# Reading a minibinder's interface with a Geomicrobium DUF1871 protein

The binder covers a mixed surface on a DUF1871 domain-containing protein from an unclassified Geomicrobium: a stretch rich in leucine and glycine, a pair of helical glutamates, and a phenylalanine leading into a polar loop.

Target sequence: MTQTIEIAVKKIIDEWDPQLLLLGGAPLDEYDVEIKQIIVQLEKTSDANHLANRIKQIFDESFSDDHDWNACVRVAHIIWQERSSNH

Starting binder, 91 residues: SLSEQERKELAVADLIEEAVAKGKTANEIVKYILAKDPSLAALAGLLNHVHRVLRRKGKSEAELVAAALRFAKKLRENGTKNFFPWANALQ

Folding the sequences together gives this model.
């Protein structure tokens, strides 16, 4: 079953929950600003590692933090695989 | 006797005070909690929410650290009861 890329990205980012916000009970739309930024970057990136860099930039800026590069790479590869499946 | 949740709340309050005494920043306090006990992750997430509310209001690092101490006090007094209205009303 293919789902829209927006739904897939939201599922992937919410499951990642790098700031523990959803685990702590924050509203389900807590990461939606960052998700929208990632979707914009999907249109502008050439490969999964390029996307990983953009995800790290988005999250580091949003939270004034240093998000784990390997986690950003794992998330980016999953998103990239979903993009390829959805065309 | 204390419930498991109440024990976690008091542990987080203690760890926040320890981290502040060591000069940790807001993000470092959260990491300190997780390094000591990963089972406290949900409560660490609530502290991250406090920090996100105050960062959106343009508060300083010192004010974020002070808010972590207010969160510790909140946990000691009435746990996570009404947490989101409380956090969103922080000045």
């Amino acid at each position: 079953m293919t789902q829209t890329i927006e739904i897939a990205v939201k599922k992937i980012i919410d499951e990642w929950d790098p700031q523990l916000l959803l685990l702590g009970g924050a509203p389900l739309d807590e990461y939606d600003v960052e998700i929208k930024q990632i979707i914009v970057q999907l249109e502008k990136t050439s490969d999964a590692n390029h996307l990983a860099n953009r995800i790290k930039q988005i999250f580091d800026e949003s939270f004034s933090d240093d998000h784990d590069w390997n986690a950003c790479v794992r998330v980016a590869h999953i998103i990239w695989q979903e993009r390829s499946s959805n065309h | 006797s204390l419930s498991e949740q109440e024990r976690k709340e008091l542990a987080v309050a203690d760890l926040i005070e320890e981290a502040v005494a060591k000069g940790k920043t807001a993000n470092e306090i959260v990491k300190y909690i997780l390094a000591k006990d990963p089972s406290l992750a949900a409560l660490a997430g609530l502290l991250n929410h406090v920090h996100r509310v105050l960062r959106r209001k343009g508060k300083s690092e010192a004010e974020l650290v002070a808010a972590a101490l207010r969160f510790a006090k909140k946990l000691r007094e009435n746990g996570t009861k009404n947490f989101f209205p409380w956090a969103n009303a922080l000045q």

All structures and binding outcomes here are predictions, with no measured affinities behind them.

At the start, the binder's helix 3 lays A42 on target L23 and L46 on target G24. Its N48 hydrogen-bonds to target Q19, while R52 forms salt bridges with target E30 and E34 and rests on F63. From helix 2, N27, K31 and L34 meet target S64, D65 and L20, respectively. In helix 5, F84 covers target G25 and A26.

Each candidate makes one substitution in the binder and is compared with the best design so far.

## Helix 3 across the leucine-glycine stretch and the glutamates

The L46Y variant is thought to leave the binder less able to bind. Leucine sits snugly on target G24, whereas tyrosine only grazes it. Binder F84 also loses target A26, which H49 picks up. Glycine exposes the backbone, and a rigid ring may settle against it poorly.

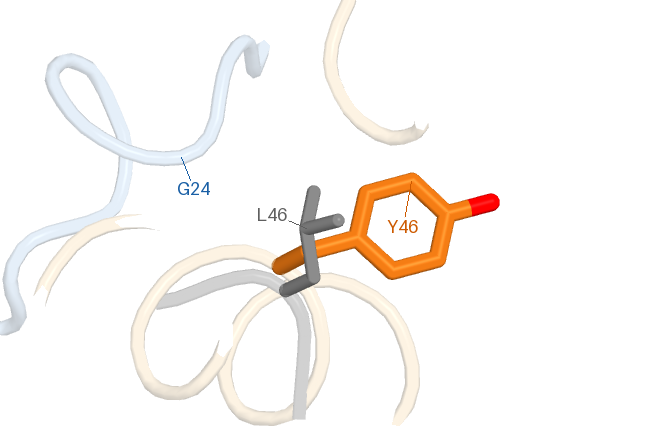
L46Y near target G24, with the old side chain gray, the new one orange and the target blue. The close-ups each come from a single predicted structure, whose polar contacts are dashed; some don't hold up in repeat predictions, and the text doesn't count them.

With A42Q, affinity probably sinks below that of the starting design. Glutamine keeps alanine's contact with target L23, and target A26 again passes from binder F84 to H49. A longer, polar side chain may be awkward so close to a leucine.

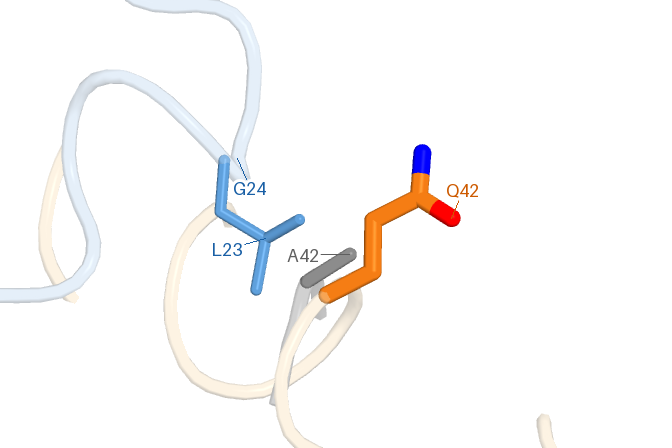
A42Q beside target L23 and G24.

Predicted affinity following R52Y decreases sharply. Tyrosine lies against target E30 and F63, but the salt bridges to E30 and E34 vanish, and binder A42 comes off target L23. Packing apparently cannot replace a positive charge between two carboxylates.

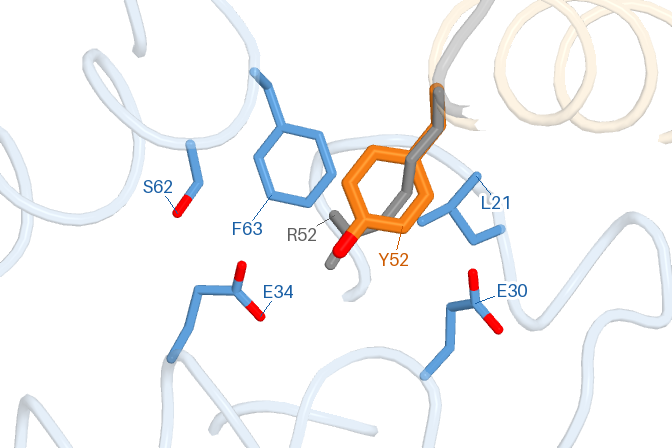
R52Y among target L21, E30, E34, S62 and F63.

For A41F, the computed call on binding is strongly unfavorable. Alanine in this helix 3 position only brushes target L20 and L23. Phenylalanine engages L23 and binder R55 settles on target F63, but neighboring A42 loses L23. The bulky ring may be displacing an existing fit.

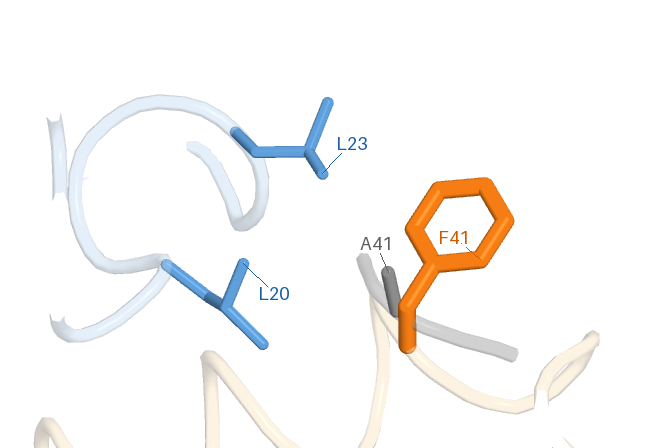
A41F beside target L20 and L23.

The modelled consequence of H49Y for complex formation is a gain. Histidine, midway along helix 3, hardly reaches target L21, while tyrosine spreads over target A26, P27 and E30. The larger ring plausibly fills underused space. Y49 is carried forward.

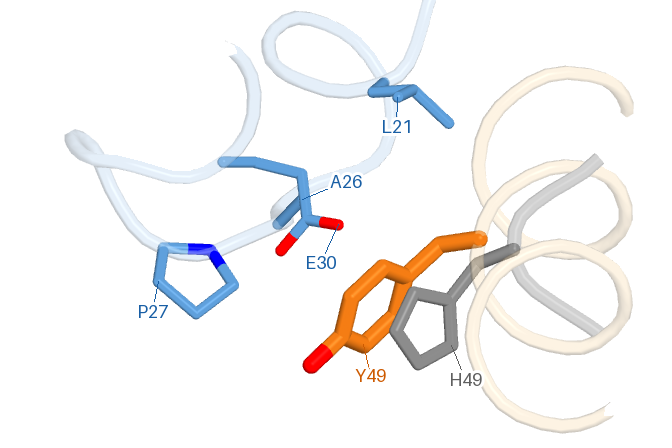
H49Y with target L21, A26, P27 and E30.

## The two ends of helix 3

The takeaway for R55Y is that predicted binding deteriorates. Arginine, late in helix 3, lightly touches target F63; tyrosine instead hydrogen-bonds to target S64. Meanwhile, binder R52 trades a backbone hydrogen bond with target E30 for one with S62. The new bond may come at the cost of disturbing R52.

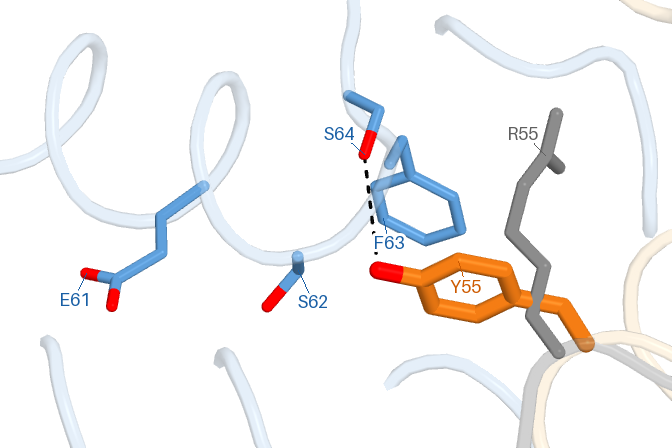
R55Y alongside target E61, S62, F63 and S64.

A42L is expected to leave the binder less able to bind. In the Y49 design, alanine only skims target L23 and G24, and leucine presses onto G24. More contact does not help, perhaps because a larger residue holds the start of the helix away from the target.

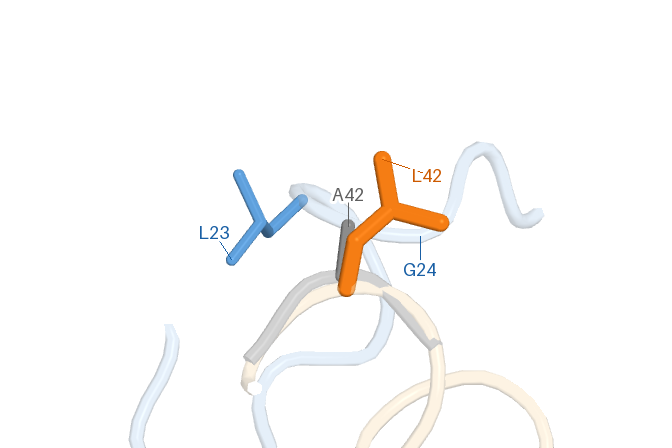
A42L beside target L23 and G24.

With R56K, affinity probably stays level with the best design so far. Either side chain forms a salt bridge from late in helix 3 to target E30, so the swap conserves the chemistry. Arginine stays.

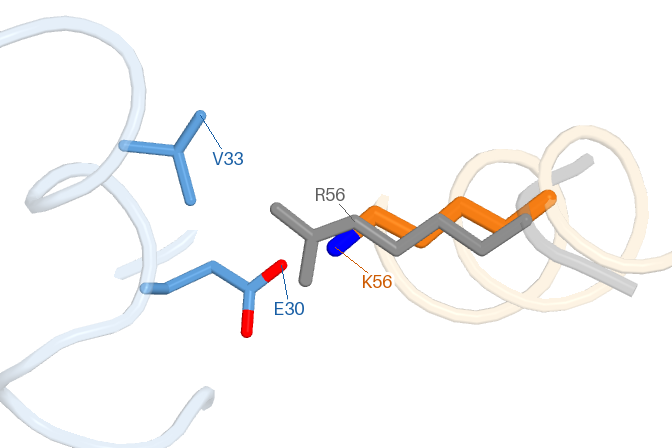
R56K near target E30 and V33.

Predicted affinity following L46K increases. Lysine keeps leucine's packing on target G24 and adds a hydrogen bond to its backbone, while binder Y49 shifts from target P27 to L21. A flexible chain with a donor at its tip seems to suit exposed backbone better than leucine or tyrosine does. K46 joins Y49 in the best design so far.

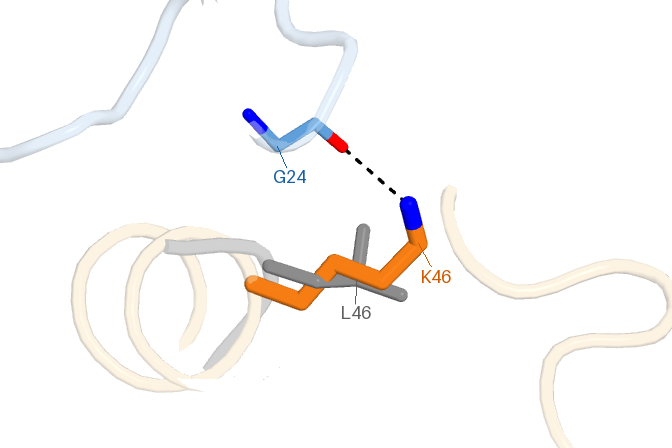
L46K beside target G24.

## The glutamate pair, F63 and L23

For R52Q, the computed call on binding is strongly unfavorable. Glutamine touches target L21 and F63 but gives up the salt bridges to E30 and E34 and the bond to E30's backbone. Extra packing by binder N48 and Y49 does not compensate. As with tyrosine, the missing charge is the likely cause.

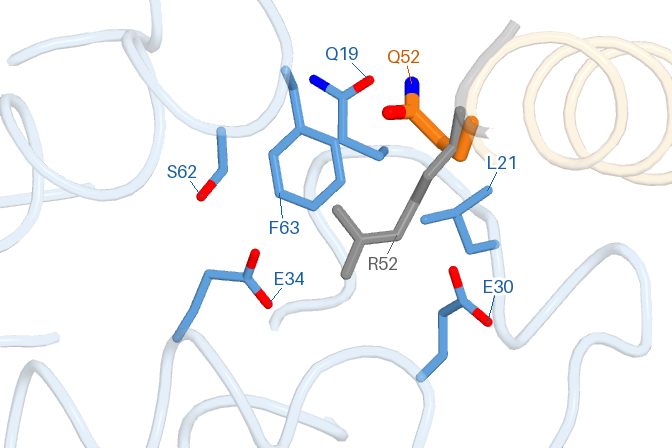
R52Q among target Q19, L21, E30, E34, S62 and F63.

The modelled consequence of A42L, now alongside K46, is a large loss of binding. Alanine is seated on target L23 in this design, whereas leucine makes only glancing contact with L23 and G24, although binder Y49 regains target P27. Taken with glutamine, this suggests that position 42 has little spare room.

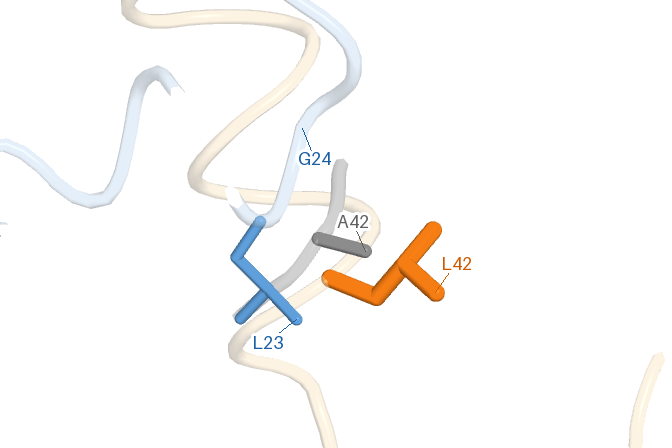
A42L in the K46 design, with target L23 and G24.

The takeaway for R55K is that predicted binding deteriorates sharply. Arginine now rests on target F63, which lysine scarcely reaches. Binder R52 loses its bond to the target E30 backbone and F84 loses target A26, despite new packing by Y49 and R52. Charge alone is evidently insufficient; arginine's flat guanidinium group may fit the aromatic ring better.

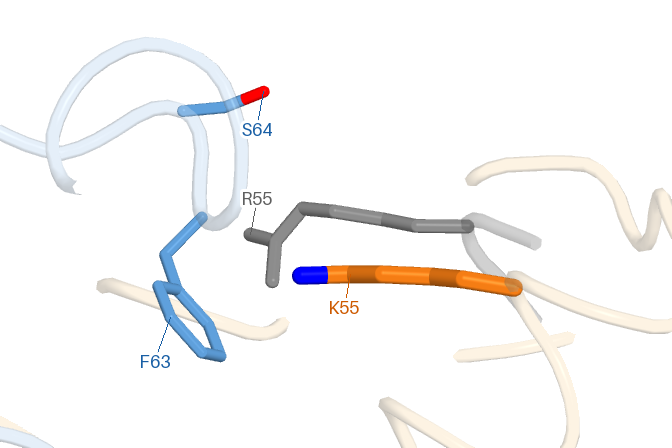
R55K beside target F63 and S64.

R56K, tried with K46 in place, is thought to leave the binder just as able to bind. This time lysine loses the salt bridge and merely brushes target E30. That bridge seems dispensable, possibly because binder R52 already pairs with the same glutamate. Arginine is retained.

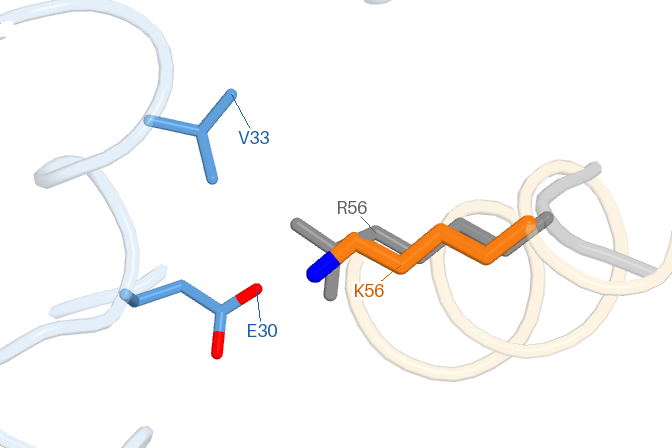
R56K in the K46 design, near target E30 and V33.

## Helices 2 and 5 and the rim of the site

With P85E, affinity probably matches the best design so far. Neither proline nor glutamate at this helix 5 position makes a lasting contact with the target, which fits the lack of effect. Proline stays.

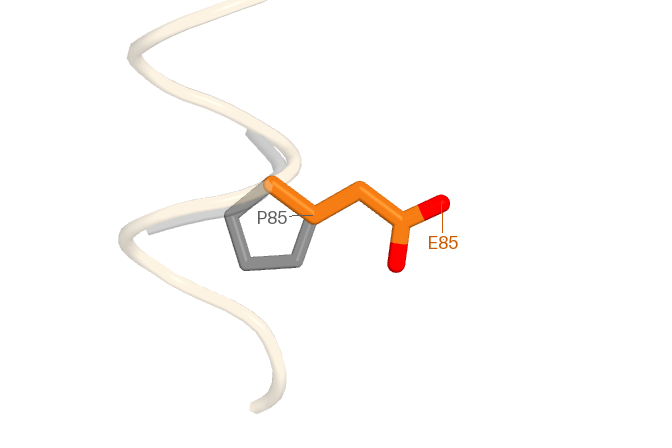
P85E, with no target residue close enough to draw.

Predicted affinity following N27V is maintained. Asparagine in helix 2 hydrogen-bonds to the backbone of target F63 and S64. Valine cannot do so, but it leans on target D65, and binder R55 takes up a bond to the F63 backbone. These changes may cancel out, and N27 is kept.

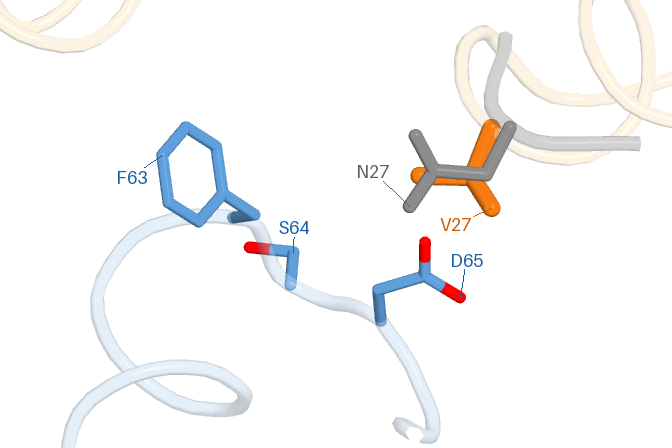
N27V beside target F63, S64 and D65.

For R55Q, the computed call on binding is unfavorable. Arginine's packing on target F63 gives way to faint contacts with S62, F63 and S64. Like tyrosine and lysine, glutamine seems unable to reproduce arginine's combination of reach, flat tip and charge.

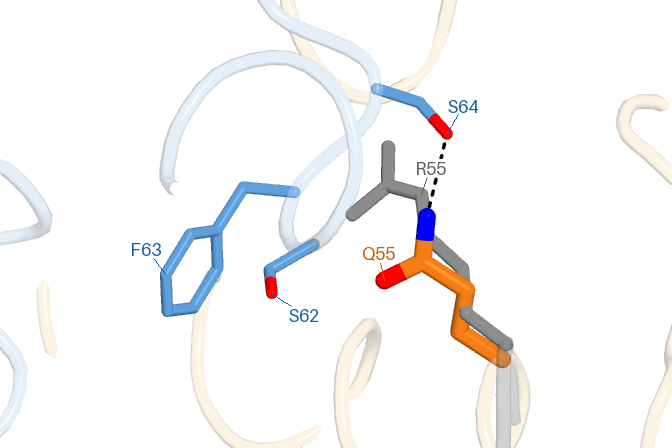
R55Q near target S62, F63 and S64.

The modelled consequence of F84W for complex formation is no real difference. Tryptophan covers target G25 and A26 as phenylalanine does, and extends to G24. The smaller ring may already supply what this shallow patch can use, and it remains in place.

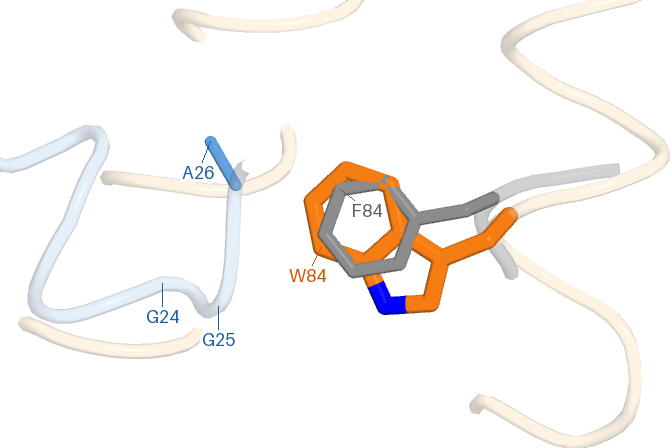
F84W over target G24, G25 and A26.

The takeaway for A41K is that predicted binding holds steady. Lysine lies along target L20 and L23, which alanine hardly meets. Its flexibility may let it fit where phenylalanine does not, though the contacts do not explain why the extra packing brings no benefit. Alanine stays.

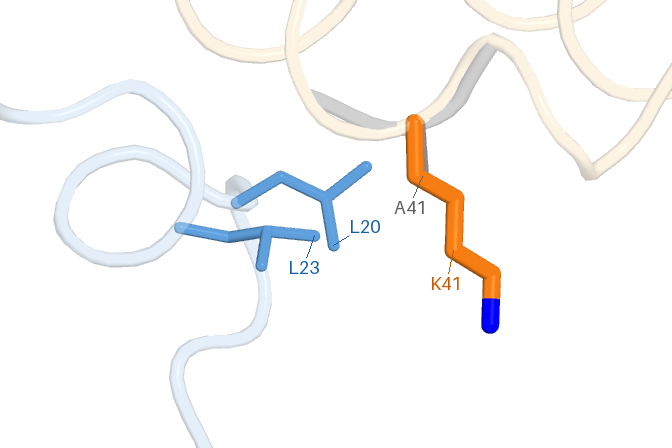
A41K beside target L20 and L23.

## What the target surface asks of a binder

The best design overall carries H49Y and L46K. Its modelled interface is confident, and it is predicted to bind far better than the starting design.

Final binder: SLSEQERKELAVADLIEEAVAKGKTANEIVKYILAKDPSLAALAGKLNYVHRVLRRKGKSEAELVAAALRFAKKLRENGTKNFFPWANALQ

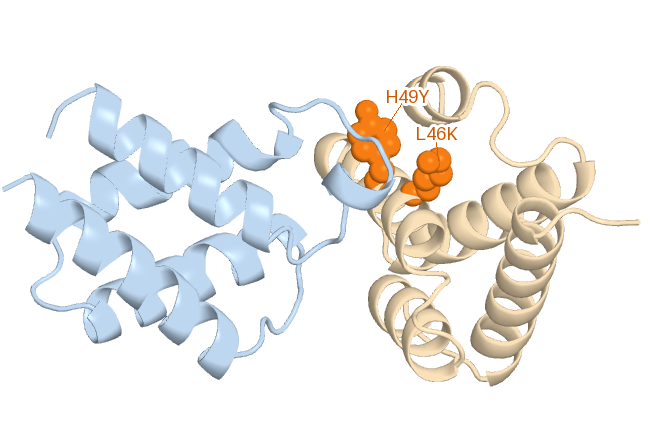
The final complex, with the target pale blue, the binder pale orange and the substituted Y49 and K46 side chains as orange spheres.

The predictions favor an interface carried by the binder's helix 3. They call for arginine at 52 to pair with target E30 and E34, and arginine at 55 against target F63. Tyrosine is preferred at 49, covering target L21, A26 and E30, and lysine at 46, bonding to the target G24 backbone. Position 42 does best with a small alanine against target L23.

Binder K31, L34 and N48 keep their contacts with target D65, L20 and Q19, but are never varied, so their importance is untested. The rim looks more tolerant, accepting valine at 27, lysine at 41 or 56, tryptophan at 84 and glutamate at 85 with little predicted change.

The changes to avoid, by these predictions, are removing the charge at 52, replacing arginine at 55 even with lysine, enlarging 42, and putting an aromatic ring at 41 or 46.